The target is the ferric uptake regulation protein: MVAAGEAMESRIGRMCIERGLKMTGQRRVIARVLSEAEDHPDVEELYRRAAALDSRISVATVYRTVRLLEEKGILERRDFGGGRARYEATEDGDHYHLIDVDTGKVVEFEDAEHTALMRRIADRLGFELVSHRMELFARRKPATPVASDGAAAQRAAASKDESRR

Our starting binder is a nanobody, numbered sequentially along its chain: EVQLVESGGGLVQPGGSLTLSCAASGFEVRYADMAWYRQAPGKKRELVAGIDPLESTKYMDSVKGRFTISRDNAKNSVYLQMNSLRAEDTAVYYCATKSDDAYDEKIVWGQGTLVTVSS

The two are predicted to dock like this:
Amino acid sequence: MVAAGEAMESRIGRMCIERGLKMTGQRRVIARVLSEAEDHPDVEELYRRAAALDSRISVATVYRTVRLLEEKGILERRDFGGGRARYEATEDGDHYHLIDVDTGKVVEFEDAEHTALMRRIADRLGFELVSHRMELFARRKPATPVASDGAAAQRAAASKDESRR
Amino acid sequence: EVQLVESGGGLVQPGGSLTLSCAASGFEVRYADMAWYRQAPGKKRELVAGIDPLESTKYMDSVKGRFTISRDNAKNSVYLQMNSLRAEDTAVYYCATKSDDAYDEKIVWGQGTLVTVSS
């Protein structure tokens, strides 16, 4: 009855098929985990997630699969700090990252104005833009105190004292 | 490029010991299945010992208790300690790892190191 869900390939699974990769059952699980990831996992975290879906998957299988996908341009290996390589799918469209330097969280976003600017720059230099990347390294701004509550203003002032450390 | 370079082979008397080394490049042994194989003249290449990323090991029956496979992730190397050597251990020893490509899982081999056990 939900036969369509069984026939559907994950986004990374579709990229694999488009590039002619043999799709074993374990490769499908790993591709699904990668497609669902929103946090740019490393190999050990990918293994934990993949093994939860199929306990026969080994860390070696995960690593070999990730390397194959990187070699075929399906995944990109990234270093966002913290000493371990992280992985994300190669995107069809322009897709940017903002890294919170205090927490290490990565915010994904798109910006049509920035994309258009990059194309114009390449055009001015006499080139057709094939791809580009942008990473922002930033800090979350402090919350603005609410003026309608004196306690809120007092709490905001105390928060500033704590962040001074 | 995945490369494996074996060393440590040589001539040894029965009952002696050798340590084989395998230096890996182009990948991290920390996350790989690593193995030693051997091939005696006129014989097929056979698995001697294996180690996985979780330190689980396996050995062919005839070498259990005599050979030990180990890994040094910092040196990106794998070792085979061979003790109580016998004439039938004479062979070219190969370091191996599995590699996936677009179509097949395949085994990548080193060039081999010769171990000769004789009186």

Every structure and every effect on binding here is a computed best guess, and none has been measured.

We begin with D33M/D100Q, whose predicted affinity is sharply diminished versus the starting design, our reference. The binder's D33 forms a salt bridge with target R64, and its D100 pairs with target R27 and R64. Both charges are now gone, which probably leaves those arginines poorly matched.

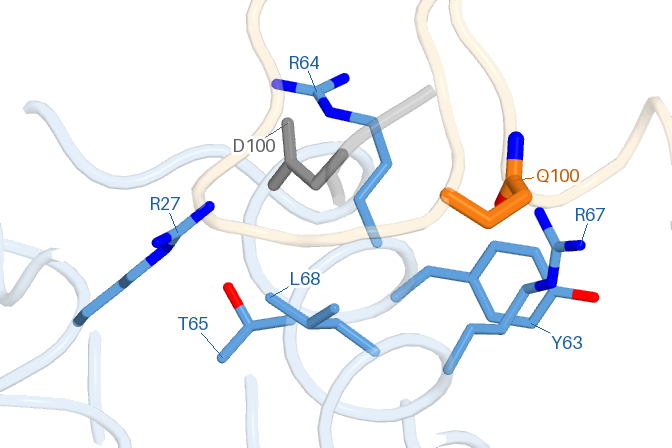
D100Q overlaid on the reference pose, with the old side chain gray, the new one orange, and target residues including R27 and R64 blue. Dashes in these pictures mark polar contacts in a single prediction; the text counts only contacts that most of the models share.

In round two, P53K/Y103F basically pushes predicted binding far downward. The proline rests against target V59 and A60, while the tyrosine only grazes target G20 and K22. A long, charged lysine seems ill suited to that small nonpolar patch, though we cannot separate the two mutations.

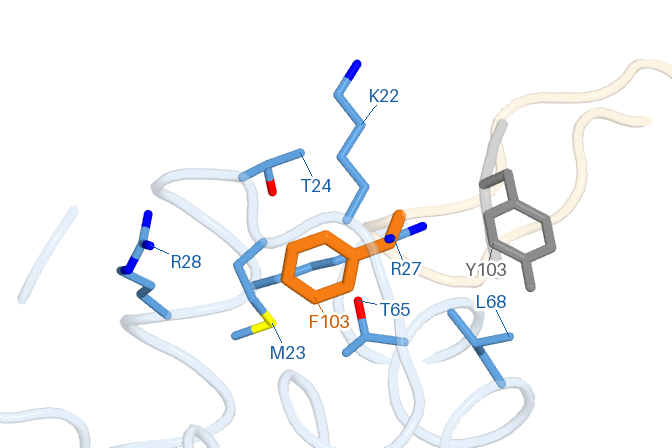
Y103F overlaid on the reference pose, near target K22 and R27.

Next, the modeling suggests that K98D/D100K/D101T loosens binding. The binder's K98 lies against target R64, and its D101 backbone hydrogen-bonds to target R27. The variant cannot be placed reliably, but a lysine at binder position 100 would plausibly repel the arginines that aspartate attracts.

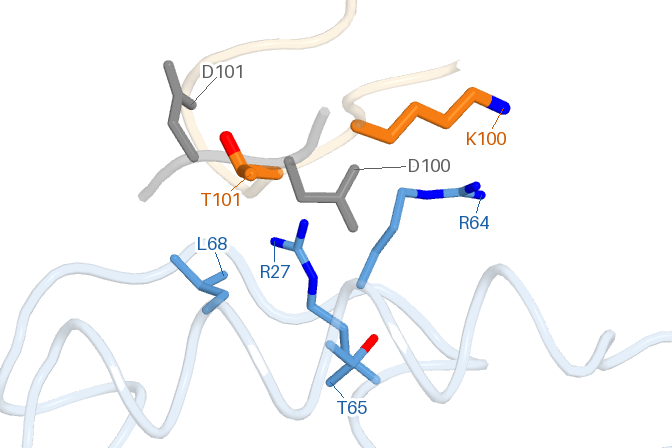
D100K and D101T, with target R27 and R64.

If we introduce D33M/A102Y, binding is expected to weaken greatly. Methionine cannot keep the salt bridge to target R64. The alanine shares a backbone hydrogen bond with target K22, and so close an approach may leave little room for tyrosine.

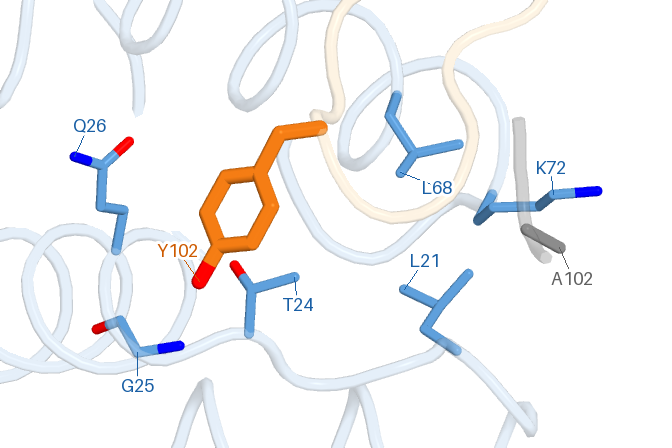
A102Y overlaid on the reference pose, near target L21, L68 and K72.

Predicted binding after D100Y/A102Y, in round five, is weaker. Two large rings replace the acid that pairs with target R27 and R64 and the alanine beside target K22. Lost charge and added bulk are both suspects, with no dependable structure to decide between them.

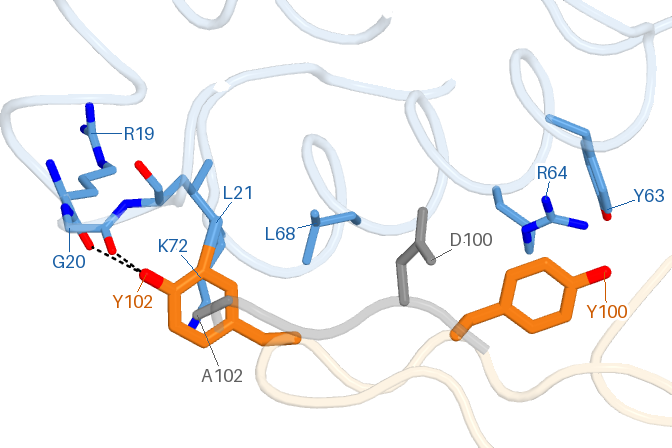
D100Y and A102Y, with target L21, R64 and L68.

The binder with Y31L/Y103L is a much weaker predicted hit than the reference. Its Y31 normally nestles against target V43, E44 and Y63, whereas its Y103 makes little contact. Leucine is hydrophobic but lacks a broad, flat face, so position 31 is the likelier cause.

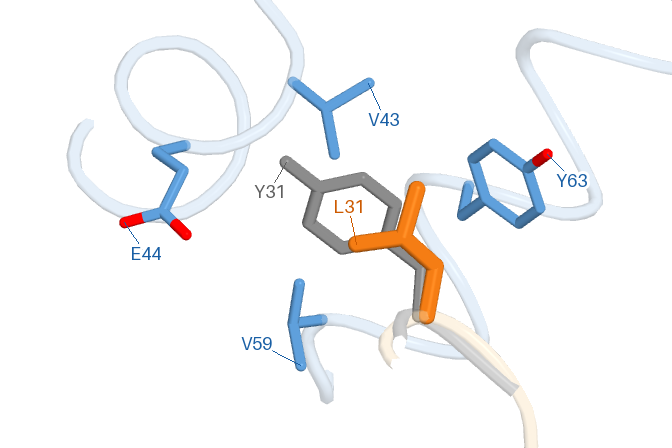
Y31L overlaid on the reference pose, among target V43, E44 and Y63.

For E28F/Y31I/A32F, computed affinity is greatly diminished. The binder again gives up its Y31 ring. Phenylalanines replace its E28, whose backbone bonds to target Y63, and its A32, which just brushes target A60. Extra rings nearby apparently do not compensate, and they may crowd this CDR1 loop.

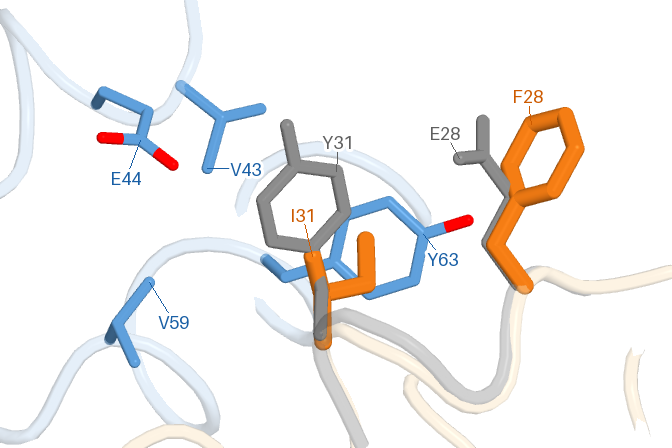
E28F and Y31I overlaid on the reference pose, near target V43 and Y63.

In round eight, D101L/E105T pushes predicted binding upward, and this becomes our reference. Leucine keeps the hydrogen bond to target R27, since the backbone makes it. Threonine gives up a salt bridge to target R64 and hardly reaches that residue.

The gains appear elsewhere. Binder Y31 now meets target V59, the backbone of binder A102 bonds to target R27, and binder Y103 bonds to the backbone of target G20. Perhaps the CDR3 loop settles better with fewer acids, though neither mutation can take the credit alone.

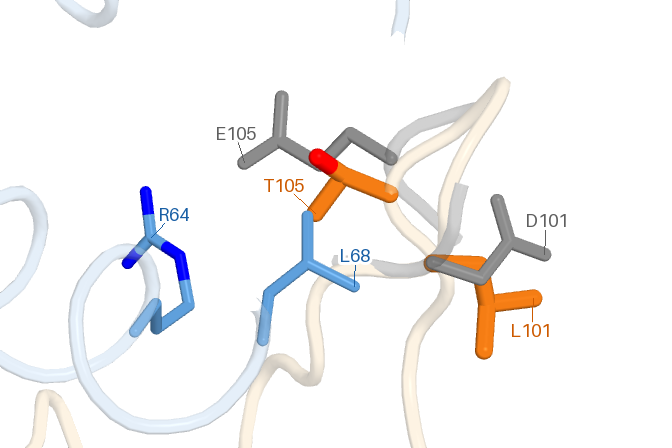
D101L and E105T, with target R64 and L68.

The modeling suggests that R30W/Y31I, versus this new reference, loosens binding considerably. Binder R30 sits near target R84, so removing its charge might ease a repulsion. Any such relief seems outweighed, either by tryptophan's bulk or by losing the tyrosine that covers target V43, E44, V59 and Y63.

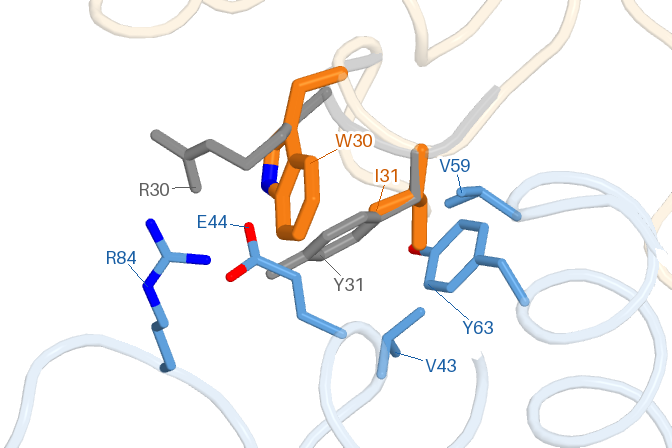
R30W and Y31I overlaid on the reference pose, near target Y63 and R84.

If we introduce L101D/A102G, binding is predicted to improve, so we carry both forward alongside T105. Glycine preserves the backbone bonds to target K22 and R27. The restored aspartate lacks leucine's backbone bond to target R27 and only skims target L68 and K72. Binder Y31 also loses contact with target E44, and binder D100 loses its salt bridge to target R64. These contacts do not explain the gain.

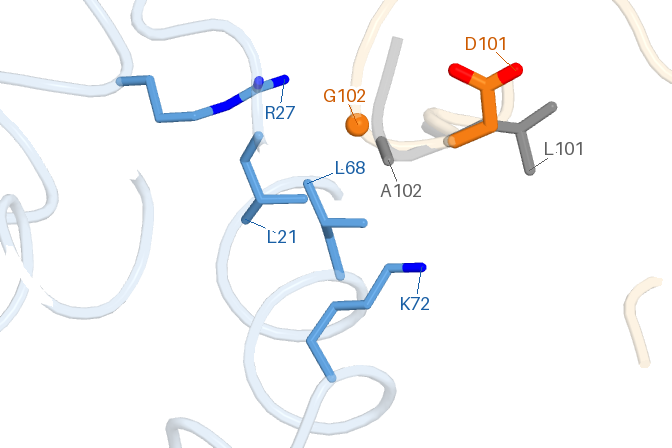
L101D and A102G, with target R27, L68 and K72.

Modeled binding after E28P/S99G/Y103L, in round eleven, is weaker. Proline, which has no backbone NH, leans on target Y63 where glutamate made a backbone hydrogen bond. Leucine has no hydroxyl to bond with target G20, and glycine, like serine, scarcely meets target R64. Binder F27 and Y31 shed some packing too, and a new salt bridge from binder R30 to target E44 apparently cannot cover the losses.

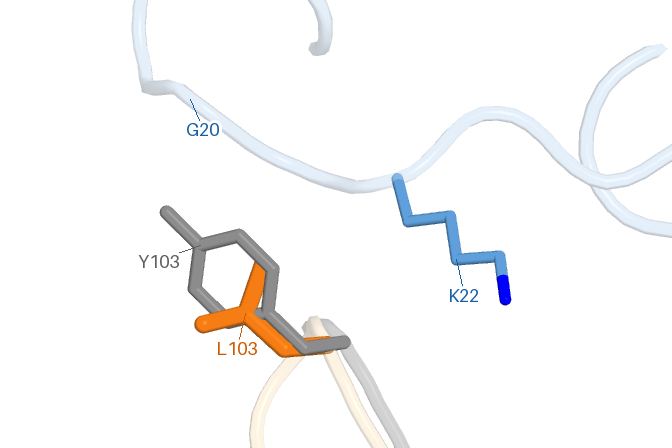
Y103L, with target G20 and K22.

The binder with Y31G/Y103L is a far weaker predicted hit. Glycine leaves only glancing contacts where the ring lay on target V43, V59 and Y63. The backbone bonds from binder G26 and E28 to target R67 and Y63 disappear, as does the bond to target G20, although binder P53 now reaches target Y63. My inference is that the binder's Y31 helps seat the whole of CDR1.

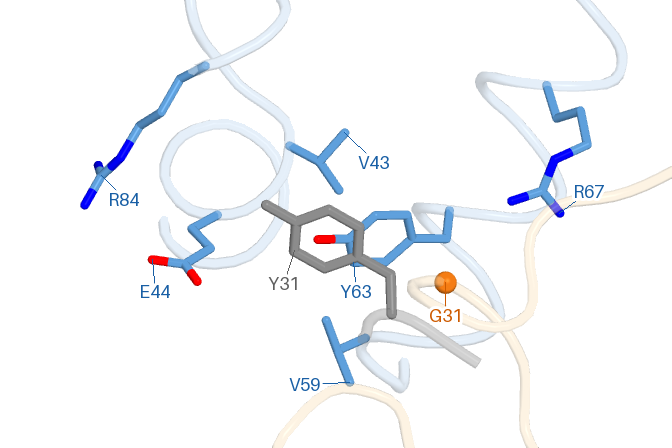
Y31G, with target V43, V59, Y63 and R67.

For D33M/K98Q, predicted affinity is diminished. In this reference, binder D33 sits against target A60, and methionine largely loses that contact. Glutamine stays against target R64 and even adds a hydrogen bond to it, so a new bond does not guarantee a better result overall.

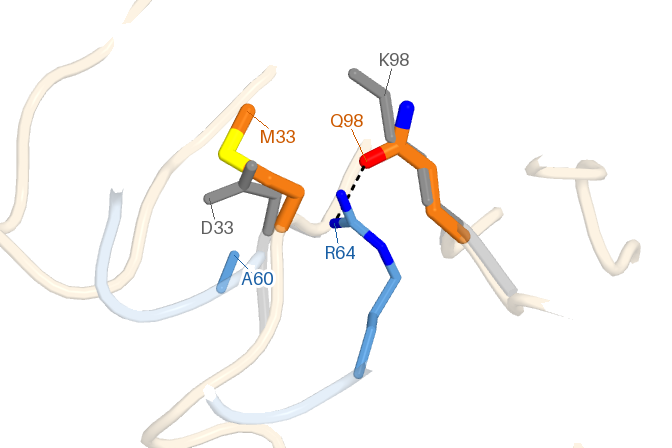
D33M and K98Q, with target A60 and R64.

Basically, D33S/L54V/G102A pushes computed binding downward. Serine retains little contact with target A60, and the shorter valine loses leucine's hold on target V59. Alanine keeps the backbone bonds and adds contact with target L21, while binder D100 regains its salt bridge to target R64. The losses around target V59 and A60 may outweigh such gains.

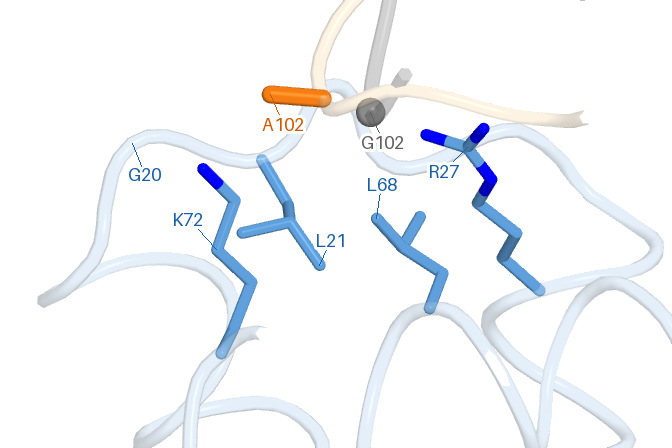
G102A, with target L21 and R27.

In round fifteen, the modeling suggests that E28M/K98D/G102Y loosens binding severely. The original residues meet target Y63, R64, and K22 and R27, respectively, and no trustworthy arrangement emerges for their replacements. An acid near target R64 sounds attractive, yet both variants carrying K98D fare worse. So does every variant with tyrosine at binder position 102, always in company with other mutations.

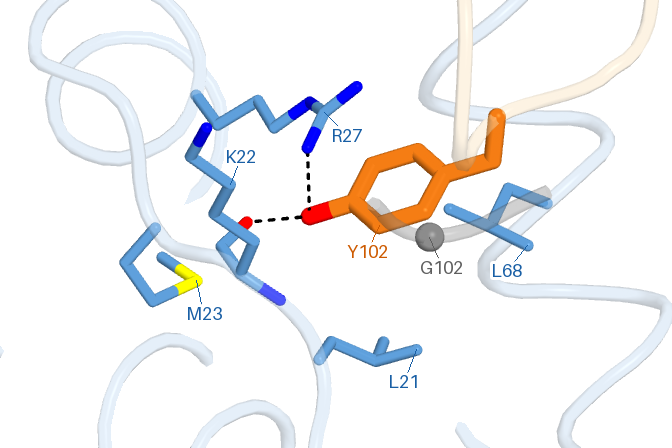
G102Y, with target L21, K22 and R27.

If we introduce L54K/E55G/G102D, binding is expected to improve, and all three enter the reference. Lysine trades packing on target V59 for a hydrogen bond to target Y47, while binder position 55 has no lasting contact either way.

The aspartate keeps the backbone bonds to target K22 and R27, tucks against L21 and forms a salt bridge with K72. Binder D100 recovers its bridge to target R64 and meets target L68, and binder Y31 regains target E44, though binder D33 leaves target A60. A compact acid facing a lysine is an appealing explanation, but the three mutations come together.

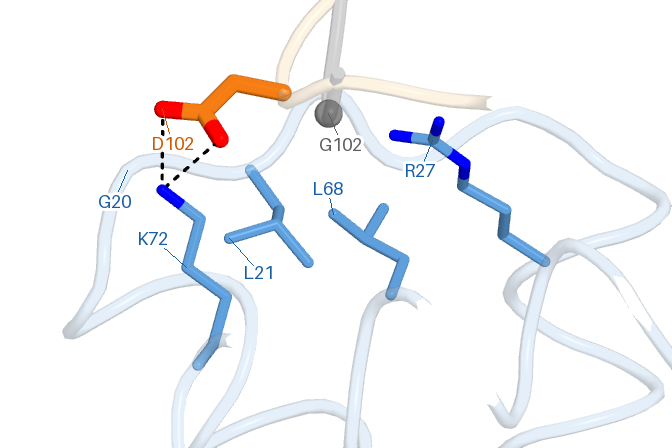
G102D, with target L21, R27 and K72.

Predicted binding after Y31V/D102W is much weaker. We have no reliable view of the new contacts, but valine is probably too small to span the tyrosine's patch around target Y63. Tryptophan cannot form the salt bridge to target K72 and may obstruct the backbone bonds.

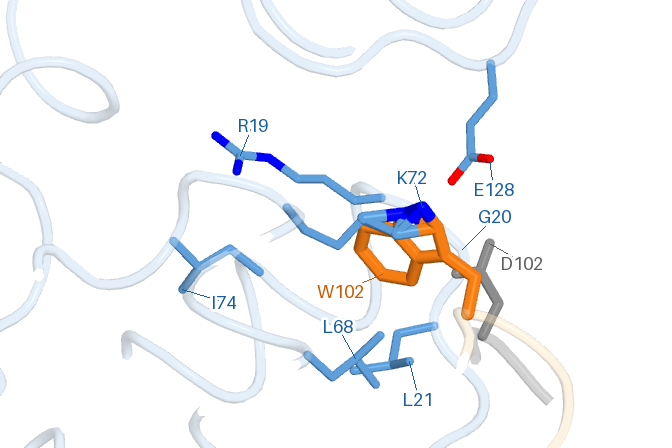
D102W, with target L21, L68 and K72.

The best design of the series is therefore the one from round sixteen, which differs from the start by L54K/E55G/A102D/E105T: EVQLVESGGGLVQPGGSLTLSCAASGFEVRYADMAWYRQAPGKKRELVAGIDPKGSTKYMDSVKGRFTISRDNAKNSVYLQMNSLRAEDTAVYYCATKSDDDYDTKIVWGQGTLVTVSS

It is predicted to bind far better than the start, with moderate confidence in the modeled interface.

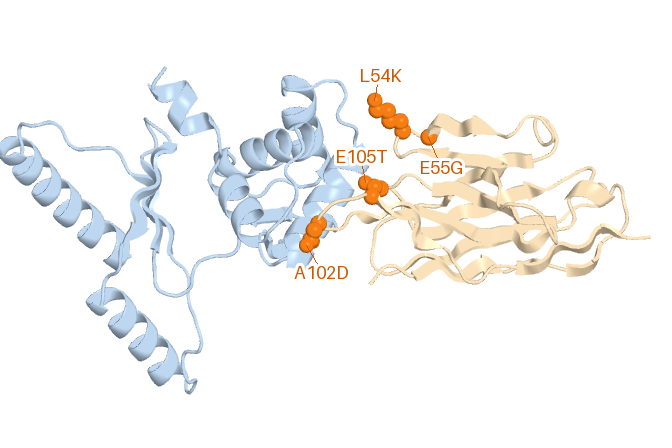
The final complex, with the target pale blue, the binder pale orange, and side chains that differ from the start as orange spheres.

So what does this target want? In the binder's CDR1, the predictions favor tyrosine at 31, spread across target V43, E44, V59 and Y63. It is supported by binder F27 against target Y63 and R67, and by a backbone bond from binder position 28. In CDR2, they favor a compact proline at 53 against target V59 and A60, and a side chain at 54 long enough to make contact, such as lysine reaching target Y47.

In CDR3, they favor binder K98 and D100 against target R64, with threonine accepted at 105. Binder positions 101 and 102 supply backbone bonds to target R27, and 102 also bonds to target K22. A small residue suits 102, where aspartate can pair with target K72.

They argue against smaller, nonaromatic residues at binder position 31, large rings at 102, and replacing D33, K98 or D100. Since every round combines mutations, these preferences remain inferences about the individual positions.